The surface that this nanobody covers is a mixed one: the ends of several helices, joined by a loop that carries small polar residues, an exposed aromatic ring and a scatter of lysines. It belongs to a PadR N-terminal domain-containing transcription regulator from Rhodospirillaceae, a member of a family of proteins that control gene expression. Every structure and every outcome described here came from computer prediction, and none was measured at the bench.

Target sequence: MDISNKGLILLNLQTICLGVLYSGSKSGYELHKTINTDLKHFQTASFGALYPALGKLEAKKLITSDGKNNSIQASSLPKKIYTITANGRTVFGVQIQKTRAEEKLTSDFLAAFYFAEHLPAENIAALIDGQSAKLQDEYRDLISAPLSRMPEGKRFGIRYTIAINRAATAFLKGEGSAIQATLRRSSKK
Starting binder sequence: EVQLLESGGGLVQAGDSLRLSCAASGRTDSIYEMGWFRQAPGKEREFVAAISWSTGTTYYADSVKGRFTISRDNAKNTVYLQMNSLKPEDTAIYYCAASIRRSSSSSSSGALDAYWGQGTQVTVSS

A model of the two together, with the target as the first chain:
């Protein structure tokens, strides 16, 4: 296949919603939770992005909502339950097969180091310590995932993320110390 | 734990304006987004508006675009909903919502938790 990607698309929130609903009907709240827990290391979704996306999917008849007045009417806070349609399953299949594999990487931490000559030594130390602590917190979260209950694709993604986390942690232990020493020597002059 | 307190609801006439406020308290240092939902009697809860806490980017349901404006005051951890040109179909309980990033995340892929207020009634008479 031509990796210059004629006909390939970026994975978007609408396609993710179809994929989650493919496995079973969910409320908007359950979708929000699933995306931001089960997929949290790959994708997140704000309310402002999710609910308009659900509205568009419903308008295209790729999902339906449970507008029935039965069990929902018994609650003071009725829940809209979304269900993928046959057409929605077809569209999901087409869209996921066309997905282009791209990563979106930005880092305020690294951007700060582009300008490190303008930062006091204590700021540099704090940036490194903060990033190291964030990586450790992320690592604890990643290793708590119930990998044995996950499909192989999800397990692969978690293990990939752990590998990157461990490499970044090791880098900061060595290179973080080295750059601090270098910048302290420079500031004495 | 975040607590959300809505205020500003009331009874108004069609064409009037009303301003809702929602103050967040507790662990507010990781607010990712705040917004408003509404629920009319016998209907499902629907999205109204949201604002990104860091960028100020706003999102609106089609039914309120041009009439409602969401804004934020990061220093007060408060979101506002200015509702202009109100219609009887805007009658609902309005709920404040917040998405909070879990304290353990060091990346943009970190998990979000949702918190909801108790709601404030807005009634628009014809």
């Amino acid at each position: 296949m031509d990796i210059s990607n004629k006909g390939l698309i970026l994975l978007n929130l609408q396609t993710i919603c179809l994929g989650v609903l493919y496995s079973g009907s969910k409320s908007g709240y359950e979708l929000h939770k699933t995306i931001n827990t089960d997929l949290k290391h790959f994708q997140t979704a704000s309310f402002g992005a999710l609910y308009p996306a659900l509205g568009k999917l419903e308008a295209k008849k790729l999902i339906t909502s449970d507008g029935k007045n039965n069990s929902i009417q018994a609650s003071s806070l009725p829940k809209k339950i979304y269900t993928i349609t046959a057409n929605g399953r077809t569209v999901f299949g087409v869209q996921i097969q066309k997905t282009r594999a791209e990563e979106k990487l930005t880092s305020d931490f690294l951007a700060a180091f582009y300008f490190a000559e303008h930062l006091p030594a204590e700021n540099i130390a704090a940036l490194i310590d903060g990033q190291s602590a964030k990586l450790q917190d992320e690592y604890r979260d990643l290793i708590s995932a119930p990998l044995s209950r996950m499909p192989e694709g999800k397990r692969f993604g978690i293990r990939y993320t752990i590998a990157i986390n461990r490499a970044a942690t090791a880098f900061l232990k060595g290179e973080g110390s080295a750059i601090q020493a270098t910048l302290r020597r420079s500031s004495k002059k | 734990e975040v607590q959300l307190l809505e205020s500003g609801g009331g009874l108004v006439q069609a064409g009037d304006s009303l301003r809702l406020s929602c103050a967040a308290s507790g662990r507010t240092d990781s607010i990712y987004e705040m917004g408003w939902f509404r629920q009319a009697p016998g209907k499902e809860r629907e999205f109204v508006a949201a604002i990104s806490w860091s960028t100020g980017t706003t999102y609106y349901a089609d039914s309120v675009k041009g009439r409602f404006t969401i804004s934020r005051d990061n220093a007060k951890n408060t979101v506002y909903l200015q509702m202009n040109s109100l219609k009887p179909e805007d009658t609902a309980i309005y709920y404040c919502a917040a998405s909070i990033r879990r304290s353990s995340s060091s990346s943009s892929s970190g998990a979000l938790d949702a918190y909801w207020g108790q709601g404030t009634q807005v009634t628009v008479s014809s």

Residues are numbered straight along each chain, not by an antibody scheme. In the starting model, the target's Phe47 was the hub. The binder's Phe37, Phe47, Ala97, Ser99, Ala114 and Trp116 all lay against it. Glu33, in CDR1, touched the target's Ser46 and Phe47, and its side chain hydrogen-bonded to the backbone of Phe47 and Gly48. Further along CDR3, Ala111 rested on the target's Lys40 and Leu112 on its Asn36 and Thr44. This design was the first current lead.

The first variant carried asparagine in place of Ser106, in the middle of CDR3. Where this substitution was made, the binder's predicted affinity was preserved, and the lead did not change. Ser106 had only grazed the target's Lys134, Leu135 and Glu138, and Asn106 grazed Glu138 alone. One polar residue had replaced another where little contact existed, which probably explains the small effect.

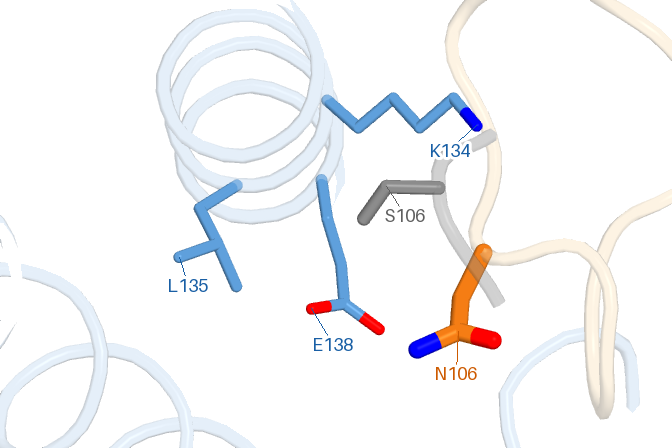
Asparagine in place of Ser106 (orange, with the old side chain in gray), near the target's Lys134, Leu135 and Glu138 (blue). The close-ups each come from a single predicted structure, whose polar contacts are dashed; the text follows the consensus of the predictions, so the two can differ.

Next came tyrosine in place of Glu33, in CDR1. Compared with the current lead, it produced looser predicted binding, and the start was kept. Glu33 had supplied side-chain hydrogen bonds to the backbone of the target's Phe47 and Gly48. With Tyr33 the model could not place the binder reliably, so no new contacts can be read. A bulky aromatic ring in place of a compact, charged side chain may have been a poor fit.

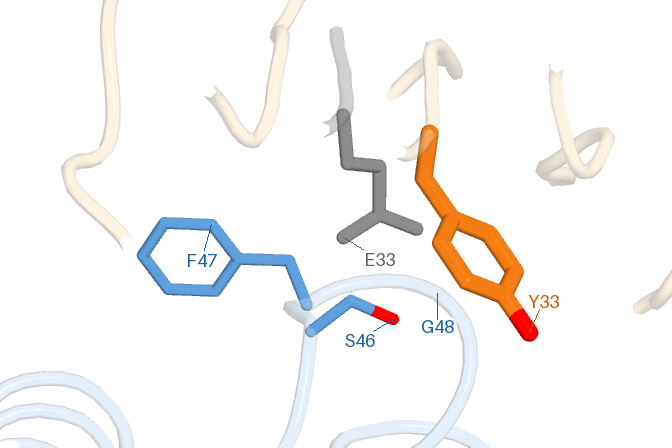
Tyrosine in place of Glu33, with the target's Ser46, Phe47 and Gly48.

The following variant had serine in place of Arg102, in CDR3. With it, the binder was expected to bind the target just as before, and the lead stayed put. Arg102 had sat near the target's Lys40, positive charge facing positive charge, whereas Ser102 made no lasting contact. Removing the mismatch might have been expected to help, but here it brought no predicted gain.

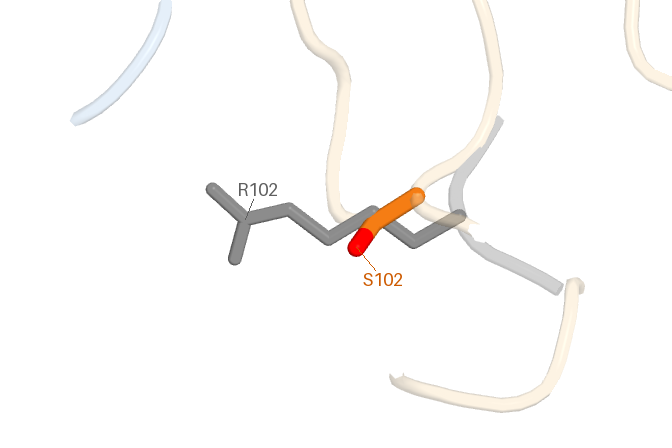
Serine in place of Arg102, with the old binder laid onto the new pose and no target residue close enough to be drawn.

Two substitutions then came together: glutamine in place of Glu33 and phenylalanine in place of Ala111, in CDR3. In this variant the modelled interaction with the target was weakened, and the pair was dropped. Glu33 had held the Phe47 and Gly48 backbone, and Ala111 had rested on the target's Lys40. No trustworthy pose emerged for the double variant. Glutamine lacks glutamate's charge and phenylalanine is far larger than alanine, so either change could have been responsible.

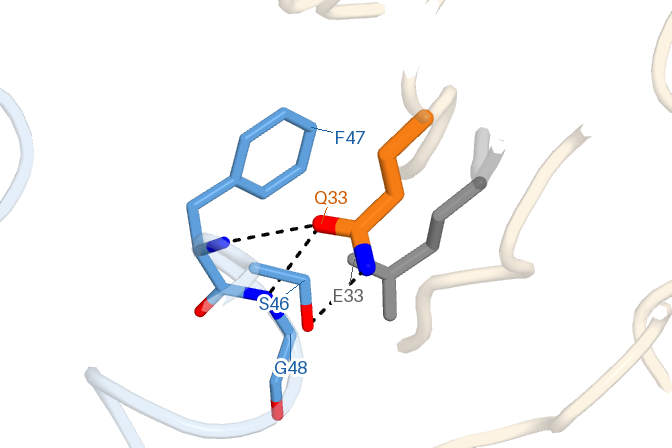
Glutamine in place of Glu33, with the target's Ser46, Phe47 and Gly48.

Another pair followed, both in CDR3: leucine in place of Ser99 and asparagine in place of Ser107. Binding was evaluated computationally for the two together, which neither helped nor hurt, so the start remained the lead. Leu99 lay against the target's Ser46 as well as Phe47, and Asn107 brushed its His41, Phe42 and Leu105. The pose moved, however. The binder's Phe47 and Ser103 gained contacts with the target's Phe47 and Lys134, while Glu44 lost Lys80 and Ala114 lost Phe47. These gains and losses may have cancelled out.

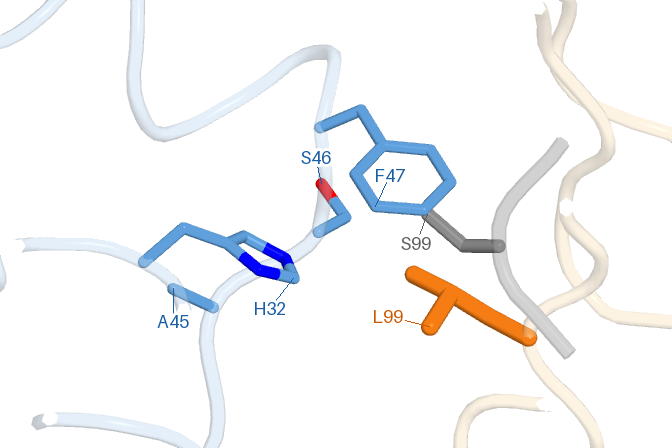
Leucine in place of Ser99, with the target's His32, Ala45, Ser46 and Phe47.

Tryptophan in place of Ser104 was then combined with valine in place of Ala114, again in CDR3. Where both were made, the binder's predicted affinity climbed, and this double variant became the current lead. Trp104 itself only skimmed the target's Lys134. Val114 kept the contact with the target's Phe47, while Ala50 gained that same residue and Tyr59 gained Ala49. Valine's larger nonpolar side chain may have suited the aromatic ring, but the two substitutions were not separated.

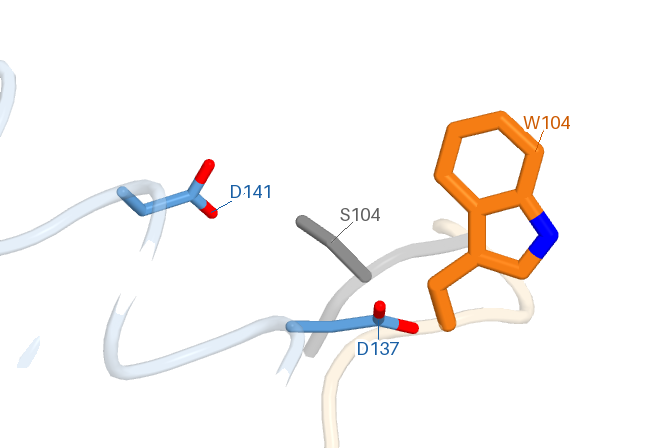
Tryptophan in place of Ser104, with the target's Asp137 and Asp141.

On this new lead, proline was placed at position 99 instead of Ser99. Compared with the lead, it produced looser predicted binding and was not kept. Ser99 had rested on the target's Phe47, but with Pro99 the complex no longer had a dependable pose. Proline stiffens the chain, which may have disturbed the shape of CDR3.

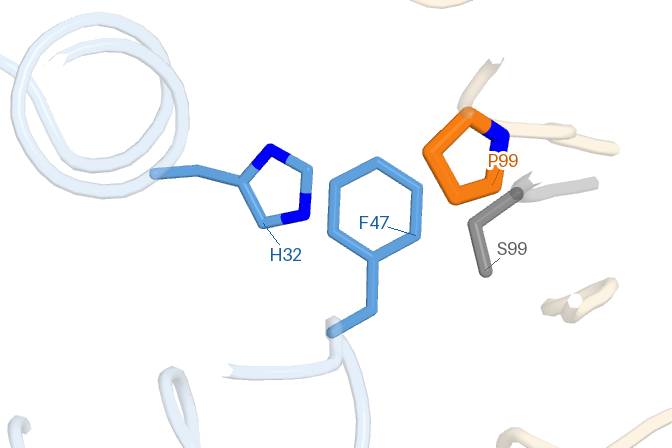
Proline in place of Ser99, with the target's His32 and Phe47.

Valine in place of Met34, in CDR1, was next. With it, the binder was predicted to bind the target less avidly, and the lead stood. Both side chains only skimmed the target's Phe47, so direct contact does not account for the result. The pose had shifted: Phe37 lost the target's Tyr51, the binder's Phe47 lost Gly48, and Tyr59 lost Ala49. Glu44 also came close to the target's Glu30, and that pairing of negative charges was probably unfavorable.

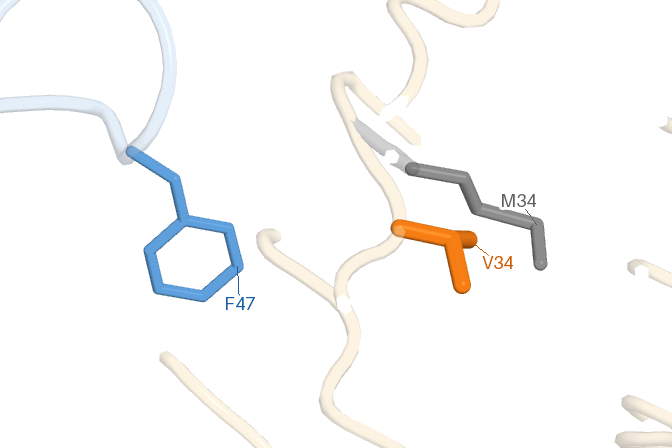
Valine in place of Met34, with the target's Phe47.

Position 33 was then revisited with methionine in place of Glu33. In this variant the modelled interaction with the target was greatly weakened, and the lead was unchanged. Glu33 was still bonding to the backbone of the target's Phe47 and Gly48, and no reliable pose was found once it was gone. Methionine has no charge and is poorly suited to replacing those hydrogen bonds, a likely part of the loss.

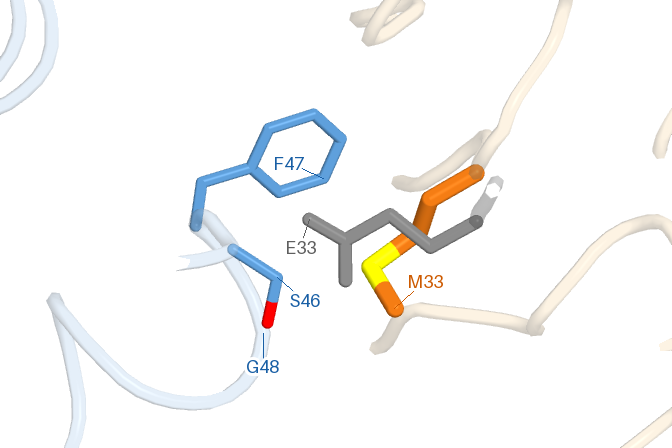
Methionine in place of Glu33, with the target's Ser46, Phe47 and Gly48.

Ser99 was next replaced by aspartate. Binding was evaluated computationally for this single substitution, which helped by a large margin and became the current lead. Ser99 had only touched the target's Phe47. Asp99 kept that contact, added one with His32, and hydrogen-bonded through its side chain to both His32 and the backbone of Phe47. Elsewhere, Trp104 now lay against Glu138, while Glu33 gave up its contacts with Phe47 but kept Ser46 and the Gly48 backbone. A small, charged, hydrogen-bonding side chain appears to have suited this spot beside a histidine.

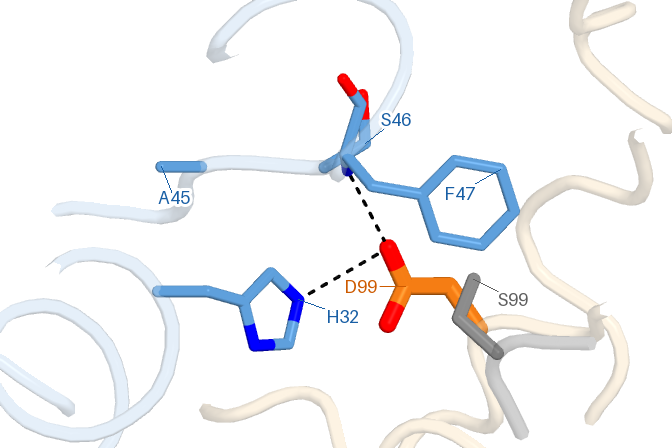
Aspartate in place of Ser99, with the target's His32, Ala45, Ser46 and Phe47.

Arg102 came up again, this time with valine in its place. Where this was made, the binder's predicted affinity climbed, and the variant was carried forward as the lead. Arg102 had been hydrogen-bonding to the backbone of the target's Asn36 while still crowding Lys40, and Val102 made no lasting contact. Ser108 gained a hydrogen bond to Thr44 but lost Phe42, and other contacts lapsed. Relief from the like charges may have contributed, but serine had removed them earlier without benefit, so the contacts leave the gain only partly explained.

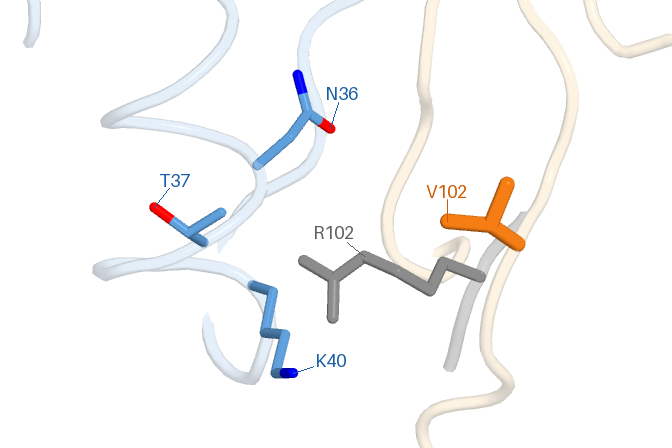
Valine in place of Arg102, with the target's Asn36, Thr37 and Lys40.

Proline in place of Gly110 and threonine in place of Ala111 arrived together, late in CDR3. Compared with the lead, the pair produced much looser predicted binding and was discarded. Both positions kept their own contacts: the backbone of residue 110 still bonded to the target's Thr44, and residue 111 still rested on Lys40. The damage showed next door, where Ser108 lost Gln43 and Thr44 and the backbone of Ser109 lost its bond to Thr44. Proline's rigidity is a plausible cause, though the pair was never split.

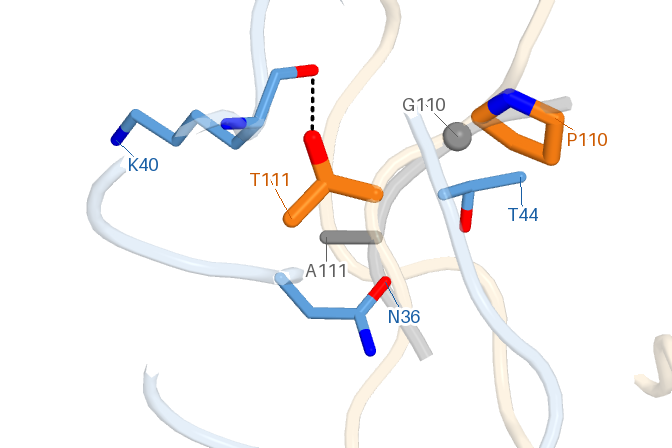
Threonine in place of Ala111 and proline in place of Gly110, with the target's Asn36, Lys40 and Thr44.

Glycine in place of Glu33 was tried on the same lead. With it, the binder was expected to bind the target just as before, and the lead held. Glu33 had been bonding to Ser46 and the Gly48 backbone, and Gly33, with no side chain to offer, lost all of this. Asp99 picked up a contact with Ser46, which may have made up part of the difference.

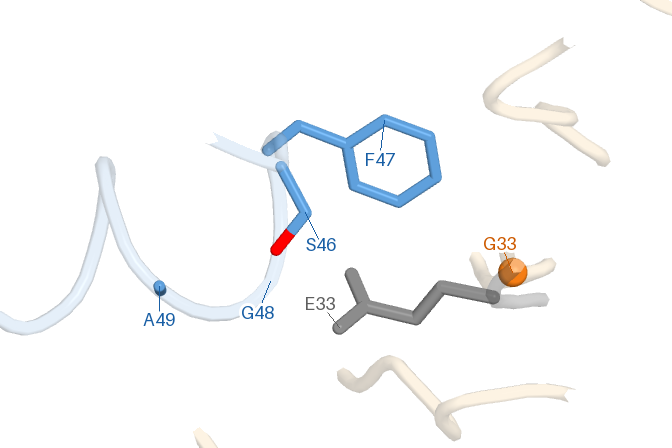
Glycine in place of Glu33, with the target's Ser46, Phe47, Gly48 and Ala49.

The next variant joined threonine in place of Tyr32, in CDR1, to glycine in place of Trp104. The modelled interaction with the target was weakened, and the lead was retained. Tyr32 had lain against the target's Ser46, and Trp104 against Lys134, Leu135 and Glu138. Thr32 held nothing steadily and Gly104 merely grazed Asp137, while Ser106, Ser107 and Ser108 lost hydrogen bonds. Losing two large aromatic side chains probably cost contact area, but their shares cannot be told apart.

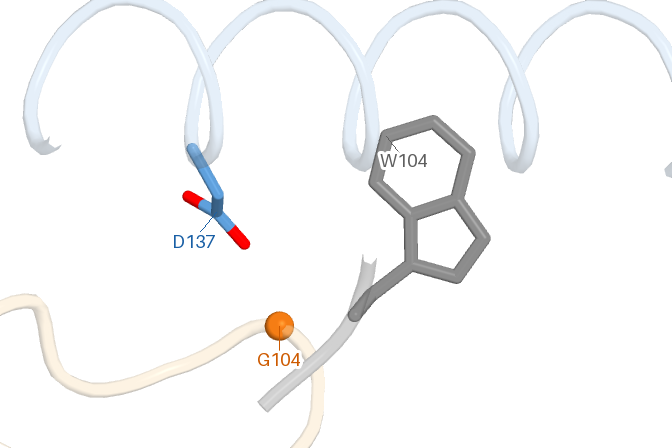
Glycine in place of Trp104, with the old binder laid onto the new pose and the target's Asp137.

Phenylalanine in place of Tyr59, in CDR2, was then paired with leucine in place of Ser108. Binding was evaluated computationally for the two, which hurt it, and neither was kept. Phe59 still touched the target's Gly48 but not Ala49. Ser108 had hydrogen-bonded to Thr44 and the Lys40 backbone, whereas Leu108 turned to the target's Leu105 and Thr106. Leucine cannot form such side-chain hydrogen bonds, a likely contributor, though the share due to Phe59 is unknown.

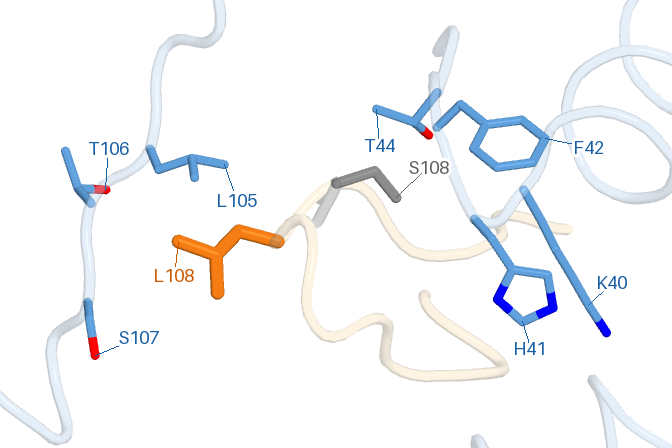
Leucine in place of Ser108, with the target's Lys40, His41, Phe42, Thr44, Leu105, Thr106 and Ser107.

The last variant put valine in place of Glu33. Where it was made, the binder's predicted affinity was preserved, and the lead was not replaced. Val33 gave up the glutamate's hydrogen bonds but lay against the target's Ser46 and Phe47, while Tyr32 gained Thr44 and Asp99 gained Ser46. Nonpolar contact may have offset the lost polar ones.

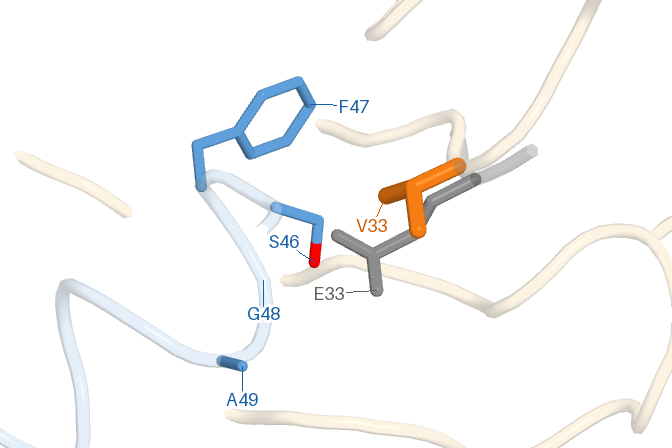
Valine in place of Glu33, with the target's Ser46, Phe47, Gly48 and Ala49.

The best design overall was therefore the lead that carried Asp99, Val102, Trp104 and Val114. It was predicted to bind far better than the start, with a confidently modelled interface.

Final binder sequence: EVQLLESGGGLVQAGDSLRLSCAASGRTDSIYEMGWFRQAPGKEREFVAAISWSTGTTYYADSVKGRFTISRDNAKNTVYLQMNSLKPEDTAIYYCAADIRVSWSSSSSGALDVYWGQGTQVTVSS

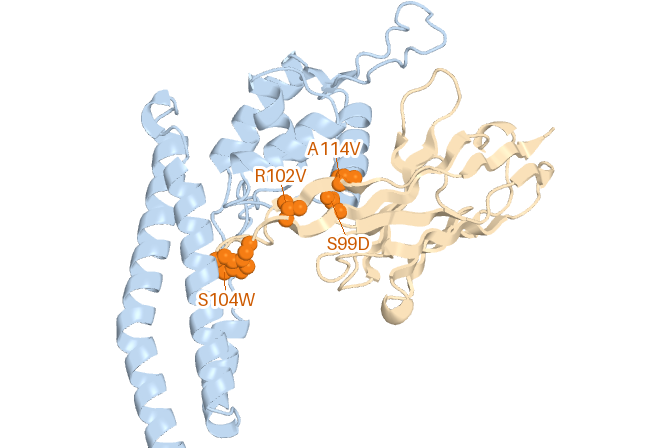
The whole final complex, with the target in pale blue, the binder in pale orange, and the side chains that differ from the start as orange spheres.

What the predictions favored was a binder that surrounds the target's Phe47 and bonds to the polar loop beside it. Position 99 mattered most clearly: a small, acidic side chain there reached His32 and the Phe47 backbone, leucine (tested with a partner) added nothing overall, and proline was harmful. Around the same ring, the models kept nonpolar side chains at 37, 47, 50, 97 and 114, with Tyr59 beside them on Gly48 and Ala49. Met34 was also best left alone.

At position 104, a broad aromatic side chain lay against Lys134, Leu135 and Glu138 in the final model, although it was gained and removed only alongside other changes. Near Lys40, position 102 did better with a small nonpolar residue than with a positive charge, while serine was merely neutral. From 107 to 110, small residues able to hydrogen-bond through side chain or backbone suited the stretch from Lys40 to Thr44. Leucine at 108, proline at 110 and larger residues at 111 all appeared in losing pairs, so they call for caution, not a firm ban.

Position 33 carries the subtlest lesson. Tyrosine, methionine and, in a pair, glutamine did badly before Asp99 was present, whereas glycine and valine were tolerated after it. Either the smaller size or the new aspartate could explain this, so a residue that seems essential in one lead deserves testing again in the next.